The target is the RlpA-like protein double-psi beta-barrel domain-containing protein from Agaricales.

Target sequence: MTTTIFPPSVASTPIDLDKPGPKPIELEPEKRTTHTGRGTWFYPGLGNCGQENTVNDPIIAIPETLYDQNGGSNCGQWIHITDVSTGKVAYGRTADSCPGCGSGDLDMSPEVFQQFTDLSVGEISISWYFLPQGESPPS

Starting minibinder: NQLEYLHLNLLAEFRVEGKMSPDVFQLRVDDIIARYSSKTGISEKEMRKRVEKLKKKILKEIAAQ

Predicted complex (target, then binder):
Amino acid sequence: MTTTIFPPSVASTPIDLDKPGPKPIELEPEKRTTHTGRGTWFYPGLGNCGQENTVNDPIIAIPETLYDQNGGSNCGQWIHITDVSTGKVAYGRTADSCPGCGSGDLDMSPEVFQQFTDLSVGEISISWYFLPQGESPPS
Amino acid sequence: NQLEYLHLNLLAEFRVEGKMSPDVFQLRVDDIIARYSSKTGISEKEMRKRVEKLKKKILKEIAAQ
Repeated sequence: MTTTIFPPSVASTPIDLDKPGPKPIELEPEKRTTHTGRGTWFYPGLGNCGQENTVNDPIIAIPETLYDQNGGSNCGQWIHITDVSTGKVAYGRTADSCPGCGSGDLDMSPEVFQQFTDLSVGEISISWYFLPQGESPPS
Repeated sequence: NQLEYLHLNLLAEFRVEGKMSPDVFQLRVDDIIARYSSKTGISEKEMRKRVEKLKKKILKEIAAQ
């Protein structure tokens, strides 16, 4: 216990905000933040994360406002998505931003959307949260 | 190129038009316009004009396959 105070995250130093009450919540609030909104699908191409994606890539475009607020740091971050009406779960990797999305909407590649329902449905109600940075979904 | 992806999105959208509710279909077209307006810098008003012109071409492509 006492030895864990040694790292540069010492609480009593001027810059040391990270030690005794680091703000990990502010850095990783997404694990505790559940979003709700509409899930739609789109035909992927070159996304804002810099990769060319196809209909078979399990990718997500997140709301443009959220993407911009986070400065693109969500690129590559996985998302746990639930279809509210059925309880089905699927995962997608953040690869783009969605200008037409409201705050809680996701735009999905066909690969992700089709795990929930047919493309002809067009939109579903979803609940979702980010996985921690660097975490992959369960296999 | 982004205009090619606009075409592919419209093609995919119109392939399911008859199976989708008209209100959902229109909202989805609006989202396509917003996306490619953002990616190209072309205004939404001008992008909407382009989409209307492309509609005839896309419907011919679907019918020809």

The structures and outcomes that follow are computed predictions, plausible but not verified by measurement.

The binder's R35, on its second helix, rests against the target's F42 and forms salt bridges with D96 and D107. Does R35V make the binder less sticky? Yes, it is predicted to be far less sticky. The design no longer has a well-defined position on the target, probably because valine has neither the reach nor the positive charge to pair with those aspartates. The starting design remains the current lead.

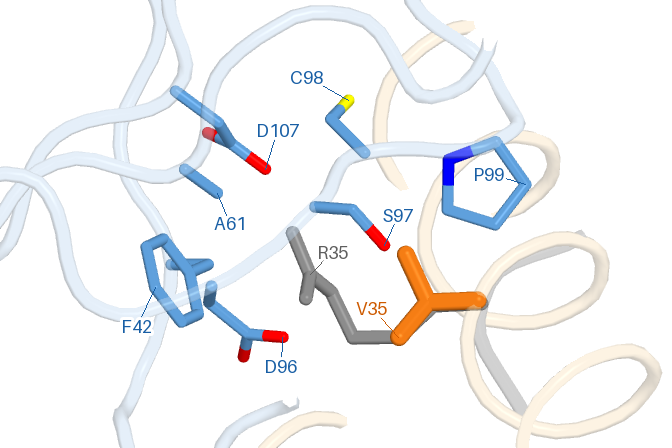
R35V near the target's F42, D96 and D107, with the old side chain in gray, the new one in orange and target residues in blue. Throughout, dashed lines are the polar contacts of just the one model drawn; a bond that most other predictions lack is treated as absent in the text.

The binder's L8 touches the target's Y43, while its R28 lies against the target's W41 and G122 and hydrogen bonds to their backbone. Is L8M with R28E an upgrade? No, it is a large predicted downgrade. M8 still touches Y43, but E28 gives up the hydrogen bonds and sits against the target's T40, close to the negatively charged E123. Lost bonds and charge repulsion make R28E the likelier culprit, though the mutations are not tested separately.

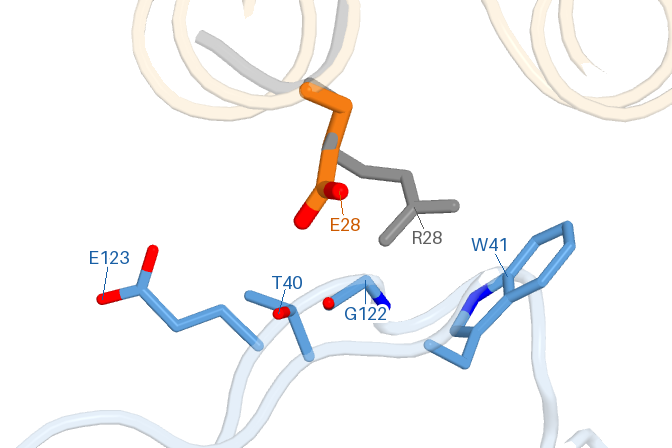
R28E beside the target's T40, W41, G122 and E123.

Would R28K with R35H reinforce the interaction, replacing both the arginine that bonds to the target's backbone and the one that pairs with its aspartates? No, the pair is expected to undermine it badly. No reliable binding arrangement emerges. Lysine keeps the charge but lacks arginine's broad hydrogen bonding tip, and histidine is shorter and mostly neutral, so either could be responsible.

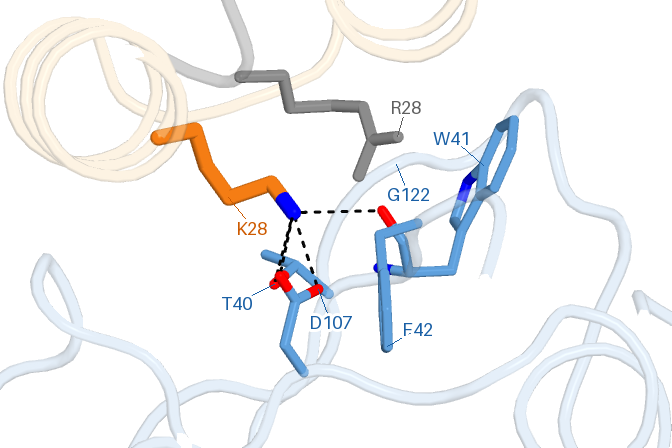
R28K with the target's T40, W41 and G122.

What should we expect from R28V alone, at the position that hydrogen bonds to the target's W41 and G122? Expect much weaker binding. The model cannot place this design with any certainty. Valine's short side chain cannot donate a hydrogen bond, which suggests that reaching the target's backbone is an important job for position 28.

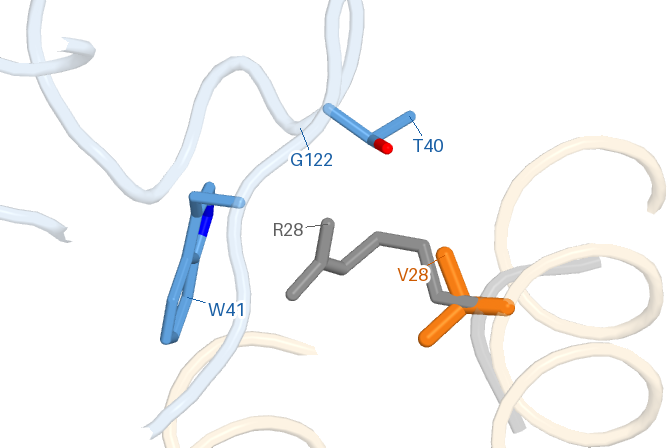
R28V next to the target's T40, W41 and G122.

The binder's Q2 only grazes the target's L46, and its Y36 just brushes the target's Y43. Is Q2W with Y36L likely to harm binding? Yes, the predicted harm is large. The binder's placement becomes uncertain, which such faint original contacts do not explain. The starting design is still the current lead.

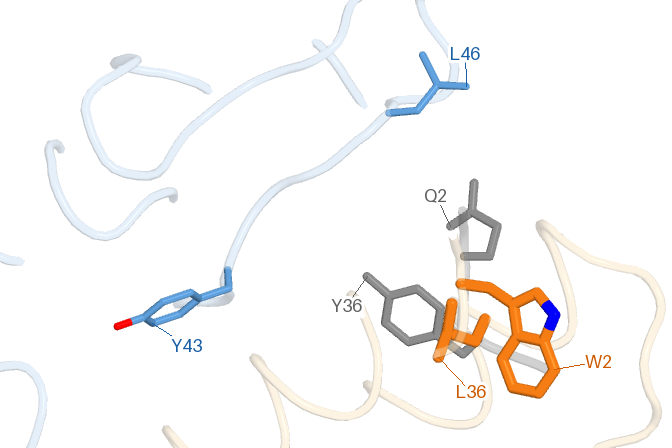
Q2W and Y36L with the target's Y43 and L46.

The binder's V24 nestles against G122 and E123 in a target loop. Does the binder lose stickiness with V24H? Yes, a great deal of it, according to the prediction. No convincing complex forms in the model. Glycine lets a neighbor come very close to the backbone, and a histidine ring may be too bulky for so snug a spot.

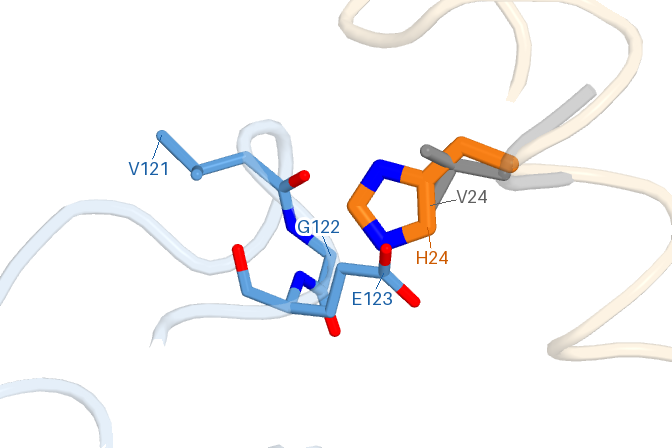
V24H, laid onto the earlier design's pose, near the target's V121, G122 and E123.

F14, on the binder's first helix, makes no lasting contact with the target. Is F14L an upgrade over the current lead? Yes, it is a predicted upgrade, and this design takes the lead. L14 makes no lasting contact either, but the binder's A12 now meets the target's Y43, and its Y5 stops leaning on the target's E52. The effect looks indirect, with the smaller side chain perhaps letting the helix settle differently.

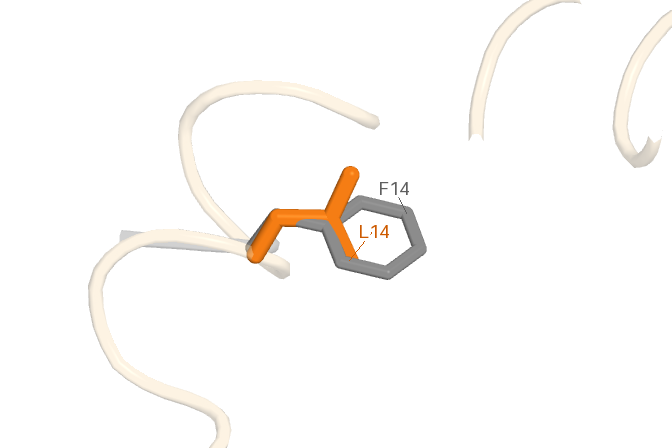
F14L, with no target residue close enough to be drawn.

The binder's D31 forms a salt bridge with the target's R38, one helical turn from R28 and its backbone hydrogen bonds. Is R28Q with D31M likely to reinforce the interaction? Yes, it likely does, and both mutations join F14L in the current lead. Q28 keeps the hydrogen bonds to the target's W41 and G122, so a donor with enough reach may matter more here than a positive charge. M31 trades the salt bridge for contact with the target's G100.

The first helix also engages differently. Its L6 meets the target's Y43 and its H7 meets W41 and F42, while its Y5 and N9 lose their hydrogen bonds. Neither mutation can take the credit alone.

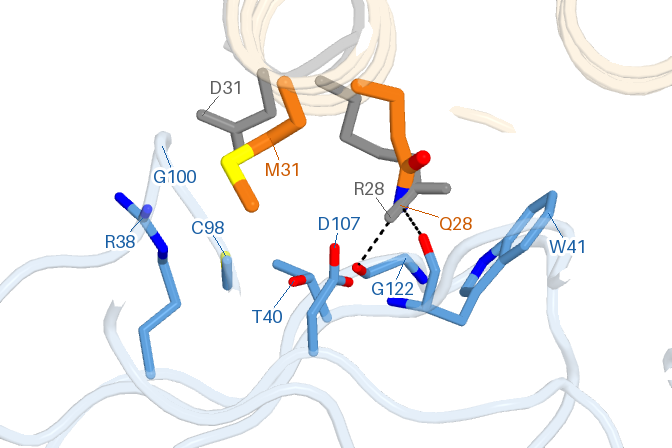
R28Q and D31M among the target's R38, W41, G100 and G122.

In the current lead, the binder's L10 lies against the target's W41. What would L10V do? Expect roughly unchanged binding. Valine still reaches W41, so a smaller hydrophobic side chain seems sufficient. The current lead keeps L10.

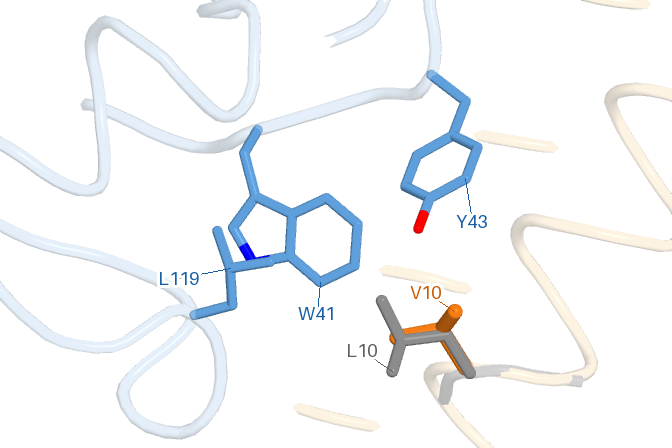
L10V near the target's W41, Y43 and L119.

The binder's V24 and M31 sit against the target's G122 and G100, respectively. Would V24G with M31L hurt binding? Yes, it is predicted to hurt a lot. L31 still touches G100 and also meets the target's T40, but G24 has no stable contact. Glycine removes the side chain and tends to loosen helices, making it a reasonable suspect, although leucine's branched shape could contribute.

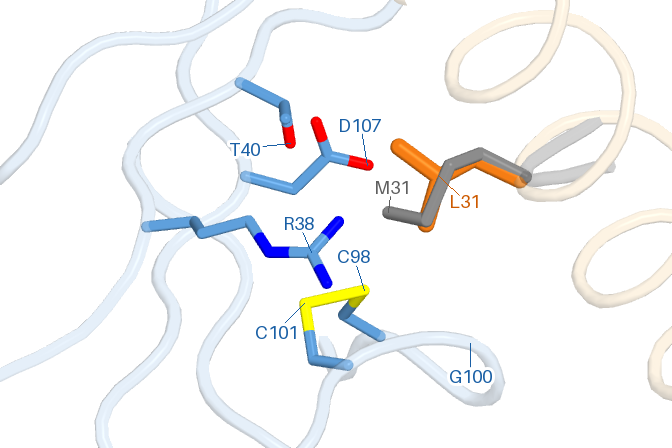
M31L with the target's T40, G100 and D107.

Does M31S on its own, replacing the side chain that covers the target's G100, leave the binder less sticky? Yes, much less sticky in the model. Serine only skims the target's D107. Nearby, the binder's L27 and A34 lose touch with the target's R38 and P99, and Q28 loses its hydrogen bond to G122 while gaining contact with W41. Methionine's long nonpolar chain probably helps seat this whole stretch of helix, and it stays.

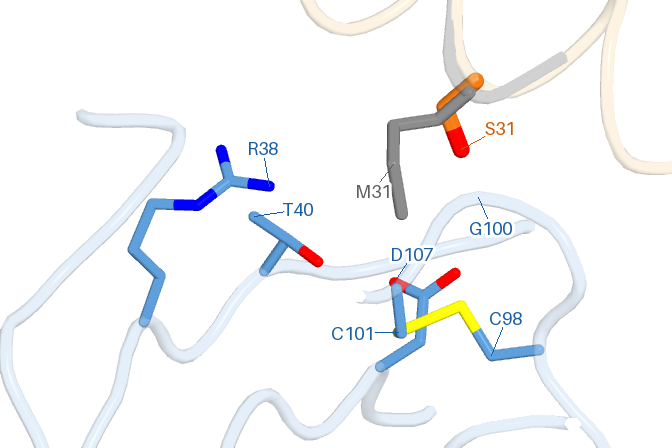
M31S beside the target's R38, G100 and D107.

The binder's L3 lightly brushes the target's Y43, P44 and G45, and its H7 lies along the target's aromatic W41, F42 and Y43. Is L3I with H7Q a step up for binding? Yes, it is a predicted step up, and both mutations enter the current lead. I3 now rests on Y43, while Q7 keeps the aromatic contacts and adds a hydrogen bond to the Y43 backbone. These gains appear to outweigh the loss of the bond between the binder's Q28 and W41, though each mutation's share is unknown.

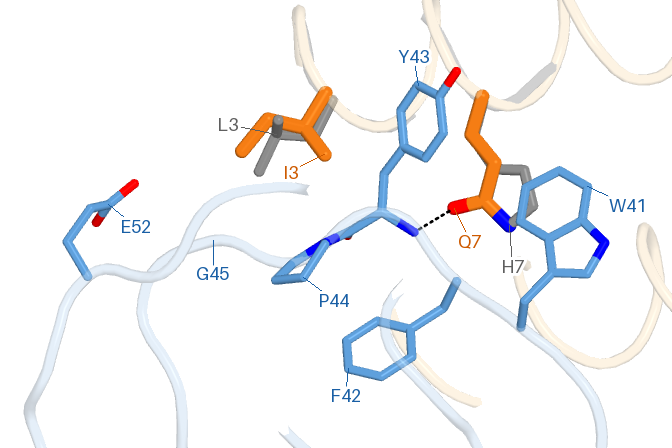
H7Q and L3I along the target's W41, F42, Y43 and P44.

Would V24T strengthen the interaction where the binder's valine meets the target's G122? No, it likely leaves things as they are. Threonine has nearly the same shape and keeps the contact, suggesting that size matters more here than a purely nonpolar surface. The current lead retains V24.

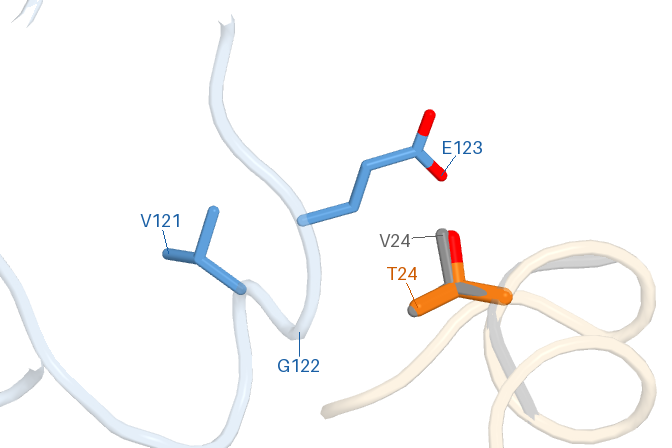
V24T next to the target's V121, G122 and E123.

The binder's Q7 touches the target's W41, F42 and Y43 and bonds to the Y43 backbone. What should we expect from Q7V? Probably far weaker binding, so Q7 stays. Valine holds none of those contacts steadily, and the losses spread to the second helix, including the salt bridge from the binder's K39 to the target's D96. The binder's Q28 regains its bond to W41, but that does not compensate. Glutamine's length and polar tip both seem useful here.

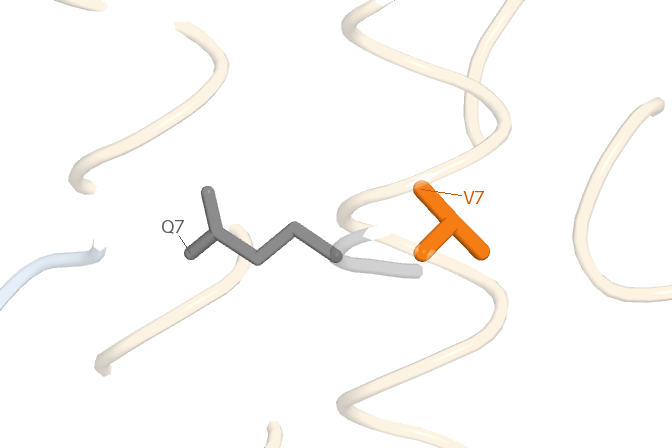
Q7V, with the old binder laid onto the new pose and no target residue close enough to be drawn.

The binder's L10 now touches the target's W41 and Y43, while its K39 pairs with the target's D96 and hydrogen bonds to the L46 backbone. Is L10V with K39A likely to be harmful? No, it is likely neutral, and the current lead is unchanged. V10 keeps the aromatic contacts, while A39 loses its hold on the target. The lysine seems dispensable, perhaps because the binder's R35 already pairs with D96.

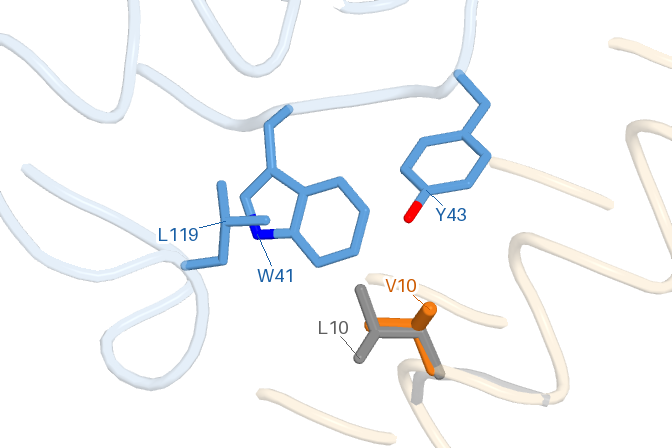
L10V against the target's W41 and Y43.

The binder's L27 leans on the target's R38 and E123. Is L27Y an upgrade? No, it is predicted to be a sideways move. Tyrosine keeps contact with R38 and hydrogen bonds to it, but touches the target's T40 in place of E123. The exchange apparently evens out, and L27 stays.

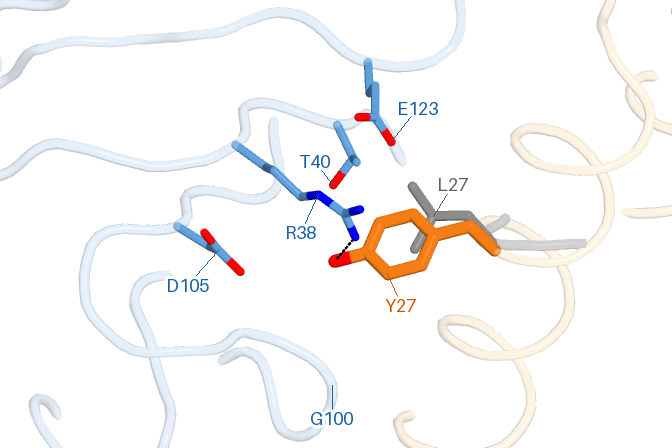
L27Y among the target's R38, T40 and E123.

The best design overall carries L3I, H7Q, F14L, R28Q and D31M. It is predicted to bind far better than the starting design, and its interface is modelled with confidence.

Final sequence: NQIEYLQLNLLAELRVEGKMSPDVFQLQVDMIIARYSSKTGISEKEMRKRVEKLKKKILKEIAAQ

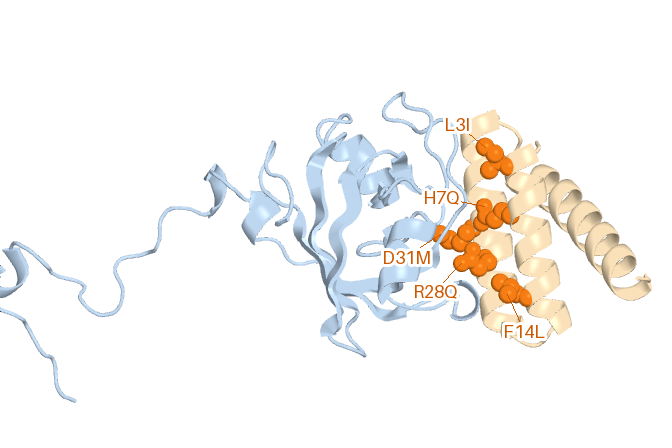
The whole final complex, with the target in pale blue, the binder in pale orange and the side chains that differ from the start as orange spheres.

The predictions favor a binder whose first helix covers the target's aromatic stretch from W41 to Y43. Hydrophobic side chains at binder positions 3, 6, 10 and 11 supply that cover, with leucine or valine serving about equally at 10. Position 7 favors glutamine, which can lie along these residues and also bond to their backbone.

On the second helix, the predictions favor arginine at 35 to meet the target's D96 and D107, and a long hydrogen bond donor at 28, glutamine or arginine, to reach the backbone at G122. Methionine suits position 31, over the target's G100, and a small branched residue such as valine or threonine suits 24. Positions 27 and 39 look more forgiving, and show that adding a hydrogen bond or removing a salt bridge need not change predicted binding.

The clearest things to avoid are short replacements for side chains that need reach, namely valine at 7, 28 or 35 and serine at 31, along with a bulky ring at 24. Glycine at 24 and a negative charge at 28, near the target's E123, also look unfavorable, although each appears only alongside another mutation.